The target, a STAS/SEC14 domain-containing protein from Chloroflexota: MAYIEQNWLDDGRIVIYRLSSVMEKTWDEWGRMVMENLEKWPDDQPYLAVHELNAKGVGLTYAHSNHYDVFKVAITPRNQQEFEEMLESRPSLYVRLAIIVSRELSGQVIFKKAIQLQNEDPDARVIGKVFYDEDAGINWLRGFLAD

The starting design, a 94-residue minibinder: SKEEEEEKEFKEAIEERLHELIKVLSEIDNAEEWTEDVLERFLEKLRKLYKKLKELKEKYPGKFPELQKKVRFLILVIEDIIEELEEQLEEVRQ

Here is the predicted structure of the unmutated complex.
Amino acid sequence: MAYIEQNWLDDGRIVIYRLSSVMEKTWDEWGRMVMENLEKWPDDQPYLAVHELNAKGVGLTYAHSNHYDVFKVAITPRNQQEFEEMLESRPSLYVRLAIIVSRELSGQVIFKKAIQLQNEDPDARVIGKVFYDEDAGINWLRGFLAD
Amino acid sequence: SKEEEEEKEFKEAIEERLHELIKVLSEIDNAEEWTEDVLERFLEKLRKLYKKLKELKEKYPGKFPELQKKVRFLILVIEDIIEELEEQLEEVRQ
């Protein structure tokens, strides 16, 4: 039974992750999928991902499971060190994340704050942005496909 | 050691505050009507929790930087929620 779906857009240039469960094991599986895709991602292309995190209670589950390092929204807490090491070894790789949140106050506030803190470093290669509408997030990501 | 005991106490206090925050946010998410009385009740709970987190942060000044980051995040989240609810309360009162 799959609690996470992954879909591909624009000839494999954009990946979409859709979480259908708020269980903590789902977050571990999601982190593994992200790291697998990043390992295979071409160095000369930005990593462009949509994270569908608008299921009920997902923001609260994120806050709870992320109690150790809540400032990183790109990857789950369990993969954080692996992700940072990967970025250091691949200086040309940039990450752009469209985070699709629910209108529940918990979901939008938690993820907006997490993204704000992640983006505080203007030279950071990982930049996220919050949307309520998936199409708006996809359109934002398509802006990075130039050339 | 004394430092290990303090770290354990800090972790436990953070978990207690996080549980309290999760409970309040669940109540907010499930509220069917955002009346003045309901909003004031949510704000009272959040302001009390905010004060507890501020006190927790000051109990271990300059210690346990990763745990302090967690407390800072919770404080910032609560501040944003309070601001949003205060805006909603002002709208209801108009």

The binder's first and third helices lay against a largely helical site. Helix 1 met target Leu60, His64 and the stretch from Glu104 to Ser106. Helix 3 reached target His67 and Phe71 and followed the surface from Leu105 to Leu117, including Lys113.

All structures and outcomes here are model predictions, plausible but untested by experiment. Each round made substitutions in the template, the best binder so far, and was compared with it.

## Round 1: positions 29 and 80

Asp29Glu + Asp80Thr was disfavored by the calculation. The longer Glu29 kept a hydrogen bond to target Ser106 but lost those to the backbone of Leu105 and Ser106. Thr80 replaced a salt bridge to target Lys113 with a neutral hydrogen bond. Either loss could have been responsible.

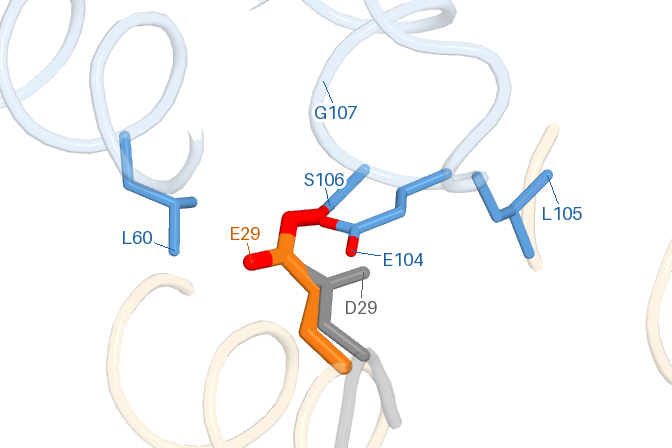
Asp29Glu near target Glu104, Leu105 and Ser106, with the old side chain gray, the new one orange and target residues blue. The close-ups each come from a single predicted structure, whose polar contacts are dashed; some don't hold up in repeat predictions, and the text doesn't count them.

## Round 2: position 29

Asp29Ile came out behind in the prediction. Isoleucine removed a negative charge near target Glu104 and touched Leu60 and Ser106, but its side chain cannot form hydrogen bonds. The aspartate's bonds apparently outweighed any repulsion.

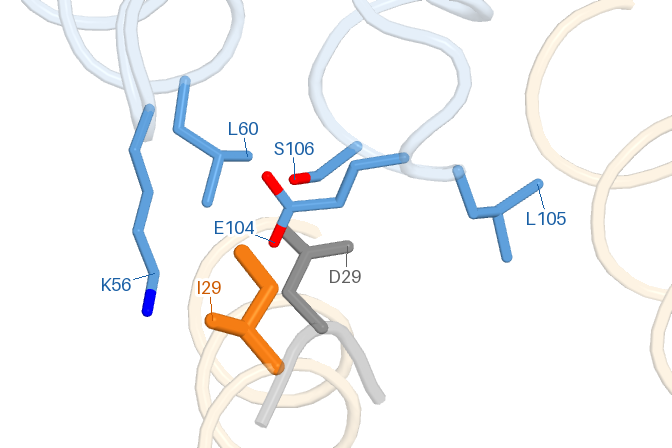
Asp29Ile with target Leu60, Glu104, Leu105 and Ser106.

## Round 3: positions 18 and 25

Leu18Val + Leu25Asn was computed to be unfavorable. Val18 still touched target His64, and Asn25 still met Leu60 and Ser106. With the partners unchanged, the cost may have come from a shorter side chain at 18, a polar amide against Leu60, or both.

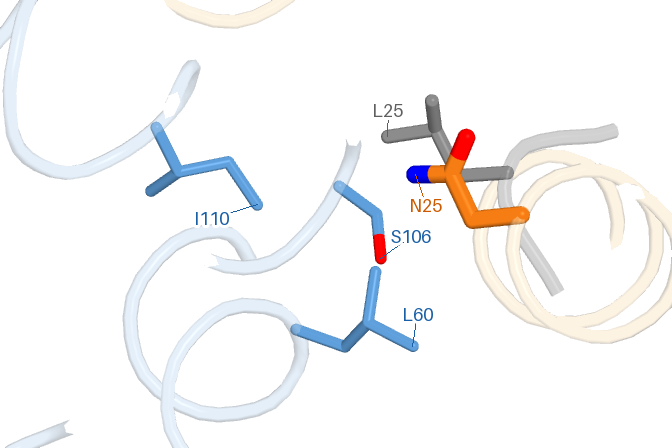
Leu25Asn beside target Leu60, Ser106 and Ile110.

## Round 4: position 77

Val77Ala was predicted to be damaging. Valine had rested against target Lys113, whereas alanine only grazed it and Val109. Lysine has a long nonpolar stem, and a lone methyl group probably covered too little of it.

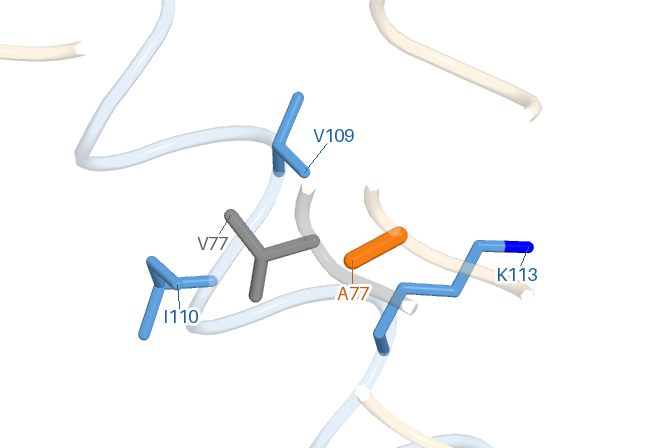
Val77Ala facing target Val109, Ile110 and Lys113.

## Round 5: positions 26 and 73

Ser26Leu + Phe73Trp came out ahead in the prediction and became the template. Ser26 had made no lasting contact, while leucine reached target Leu60. Trp73 kept phenylalanine's contacts with target Ile110, Lys113, Ala114 and Leu117, and exchanged Phe71 for Ala63 and Val70. It also formed a hydrogen bond to the Ile110 backbone, which a phenyl ring cannot donate. Both substitutions plausibly buried more nonpolar surface, but their contributions were not separated.

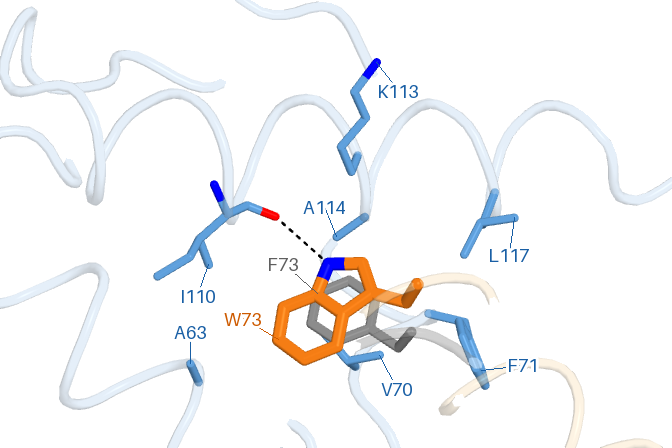
Phe73Trp among target Ala63, Ile110, Lys113, Ala114 and Leu117.

## Round 6: position 80

The calculation favored Asp80Glu, which was carried forward. In the current template, Asp80 touched target Val109 and Lys113 but no longer formed its salt bridge. Glutamate kept those contacts and restored the bridge to Lys113, probably because its extra methylene let the carboxylate reach the lysine's charged tip.

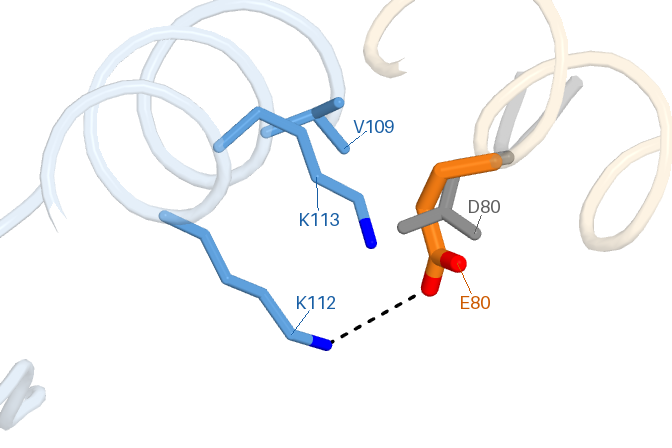
Asp80Glu next to target Val109 and Lys113.

## Round 7: positions 73 and 81

Trp73Phe + Ile81His came out level in the prediction, so the template stayed. Phe73 lost target Ala63, Ile110 and the backbone hydrogen bond, but picked up Tyr68. His81 met target Leu105 and Val109, as isoleucine had. Either both substitutions mattered little or their effects canceled.

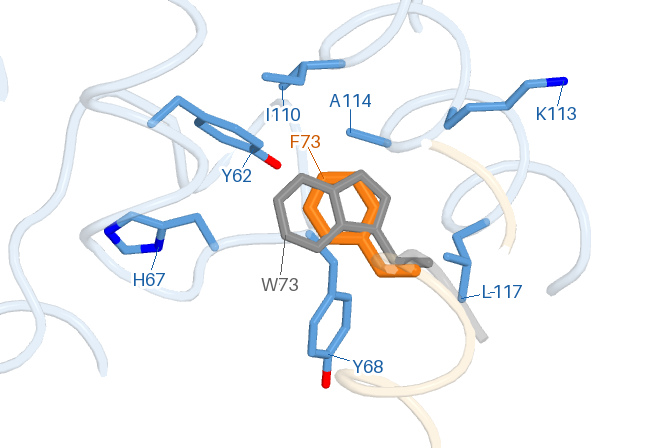
Trp73Phe with target Tyr68, Ile110, Lys113, Ala114 and Leu117.

## Round 8: position 22

Ile22Leu was predicted to be tolerated, with no gain, and was not kept. Both isomers leaned against target His64, suggesting that the branching of this nonpolar side chain mattered little.

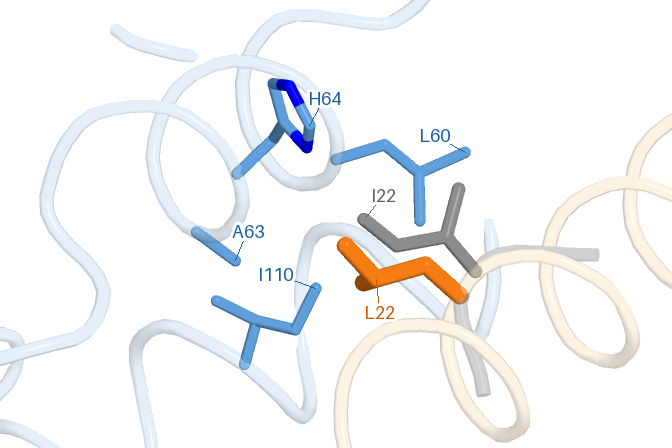
Ile22Leu near target Leu60, Ala63 and His64.

## Round 9: positions 70 and 81

Lys70Phe + Ile81His was predicted to be advantageous, and both substitutions entered the template. Lys70 had touched target Tyr68, whereas phenylalanine settled against Asn66, His67 and Phe71, a partly aromatic patch suited to a ring. His81 again kept target Leu105 and Val109. Elsewhere, binder Trp34 gained contact with Leu105, and binder Asp29 regained its bond to the Ser106 backbone. Phe70 offers the more obvious explanation, but neither substitution was tested alone.

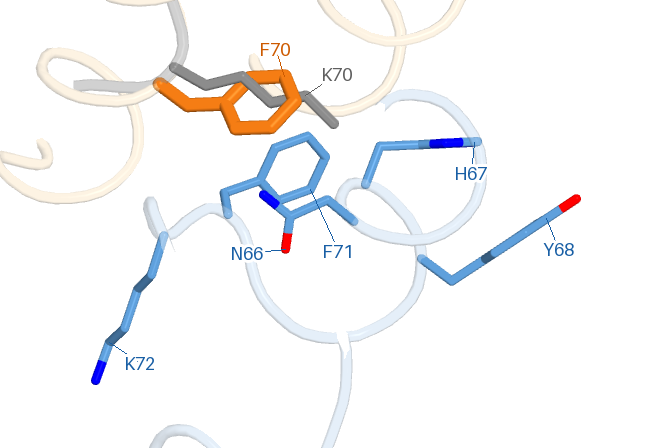
Lys70Phe beside target Asn66, His67, Tyr68 and Phe71.

## Round 10: position 80

Glu80Val was strongly disfavored by the calculation. Glutamate had lain against target Val109 and paired with Lys113. The variant could not be placed reliably on the target, so its contacts are unknown. Short, uncharged valine cannot make the salt bridge and suits helices less well, and either could have contributed.

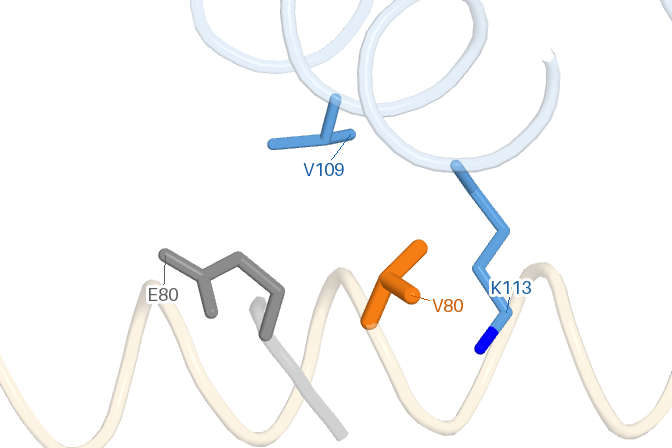
Glu80Val with target Val109 and Lys113.

## Round 11: positions 72 and 84

Arg72Lys + Glu84Leu made no real difference to the prediction and was set aside. Lysine preserved arginine's contact with target Leu117 and its salt bridge to Glu120, as a long cationic side chain might. Glu84 had rested on target Leu105, but leucine only brushed Leu105 and Val109, so its greater hydrophobicity apparently found little use.

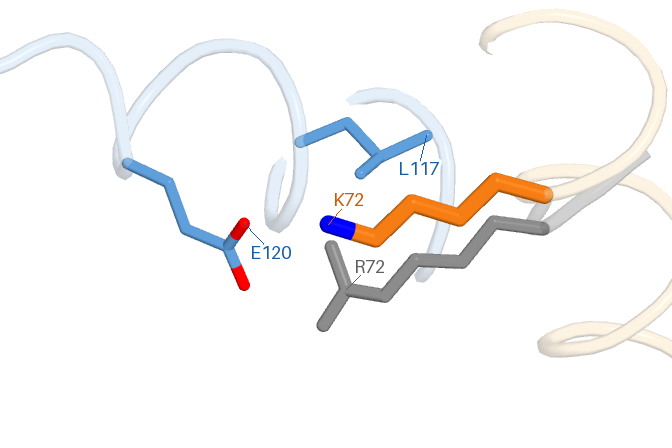
Arg72Lys opposite target Leu117 and Glu120.

## Round 12: position 22

Ile22Asn came out behind in the prediction. Asparagine left target His64 for Leu60, which offers its amide no side-chain hydrogen bond, and binder Phe70 lost contact with target Asn66. Since leucine had been tolerated, position 22 seemed to need nonpolar bulk more than an exact shape.

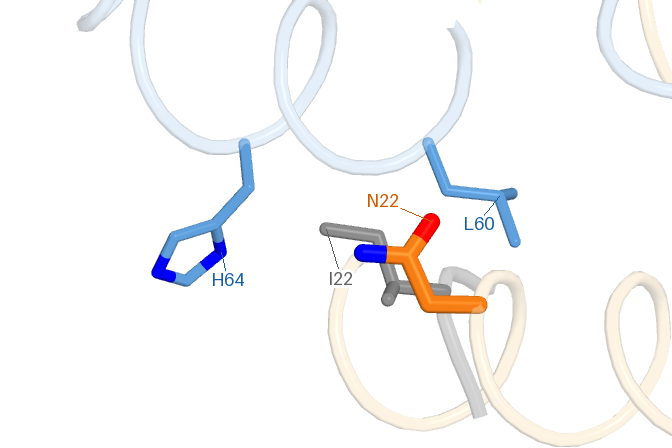
Ile22Asn near target Leu60 and His64.

## Round 13: position 19

His19Leu was computed to be neutral and was not adopted. Both residues made only glancing contact with target His64, so position 19 was probably too peripheral for a nonpolar side chain to help.

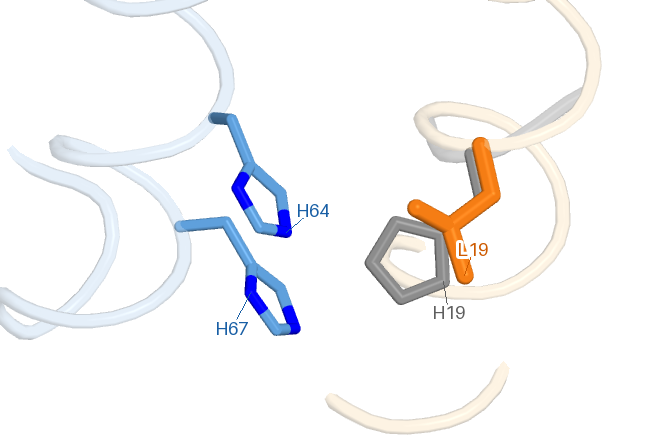
His19Leu near target His64 and His67.

## Round 14: positions 11 and 22

With Lys11Arg + Ile22Leu, the prediction was essentially unchanged, and the template stood. Neither residue at 11 engaged the target consistently. Leu22 kept target His64 and added Leu60, while binder Glu84 slipped off target Leu105. Leucine again looked interchangeable with isoleucine.

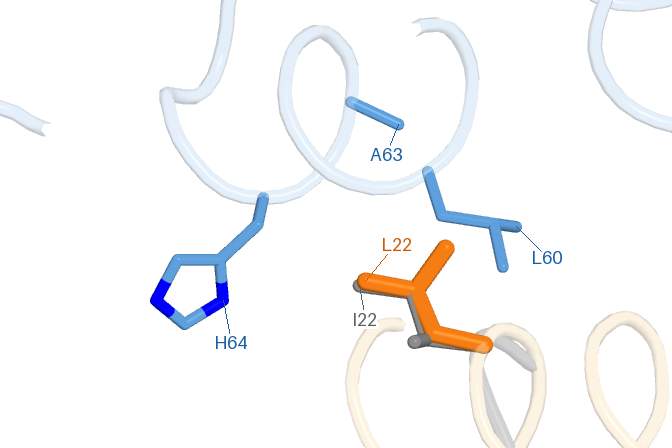
Ile22Leu with target Leu60, Ala63 and His64.

## Round 15: positions 25 and 67

Leu25Ile + Leu67Met fell far behind in the prediction. Ile25 still touched target Leu60, and Met67 reached target Tyr68 from a previously unengaged position. Elsewhere, binder Asp29 lost its bond to the Ser106 backbone, Trp34 left target Leu105, and Phe70 left target Asn66. The binder may have sat differently, but the contacts do not fully explain so large a drop or show which substitution caused it.

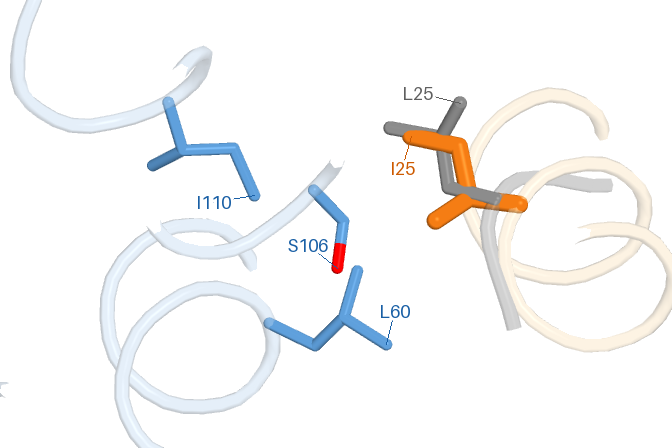
Leu25Ile beside target Leu60, Ser106 and Ile110.

## Round 16: positions 11 and 29

Lys11Met + Asp29Asn was computed to be unfavorable. Position 11 remained without a lasting contact. Asn29 removed the like-charge pairing with target Glu104 and kept a hydrogen bond to Ser106, but lost the one to its backbone. Binder Trp34 also left target Leu105. Every replacement for Asp29 had lost the backbone bonding, which suggests a need for a short carboxylate, although Met11 cannot be cleared of a role here.

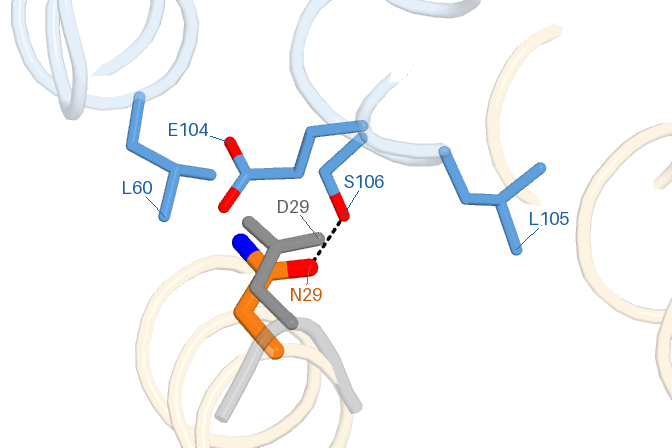
Asp29Asn with target Glu104, Leu105 and Ser106.

## The final design and its interface

The best design was the template from round 9: SKEEEEEKEFKEAIEERLHELIKVLLEIDNAEEWTEDVLERFLEKLRKLYKKLKELKEKYPGKFPELQKFVRWLILVIEEHIEELEEQLEEVRQ

It carried Ser26Leu + Lys70Phe + Phe73Trp + Asp80Glu + Ile81His and came out far ahead of the starting design, with a confidently predicted interface.

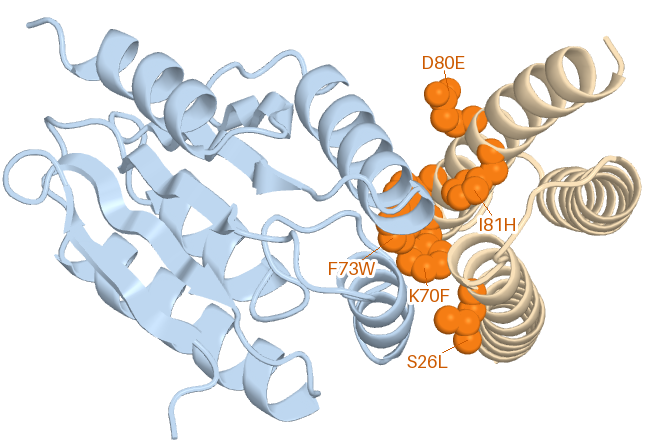
The final complex, with the target pale blue, the binder pale orange and side chains that differ from the start as orange spheres.

On binder helix 3, the predictions favor an aromatic residue at 73 against target Ile110, Lys113, Ala114 and Leu117. Tryptophan also bonded to the Ile110 backbone, though its advantage over phenylalanine was not isolated. They favor a side chain larger than alanine at 77 and glutamate at 80, long enough to pair with target Lys113. The best design also set Phe70 against target His67 and Phe71, His81 against Leu105 and Val109, and a positive charge at 72 opposite Glu120.

On helix 1, the predictions favor isoleucine or leucine at 22 against target His64 and are consistent with leucines at 25 and 26 covering Leu60. They favor aspartate at 29, hydrogen-bonded to target Ser106 and its backbone despite the nearby Glu104.

The calculations argue against replacing Asp29, making position 22 polar, shrinking Val77 or putting valine at 80. They also counsel caution at Leu25, although it was only changed in pairs. Added hydrophobicity at the margins, at 19 and 84, brought no predicted benefit.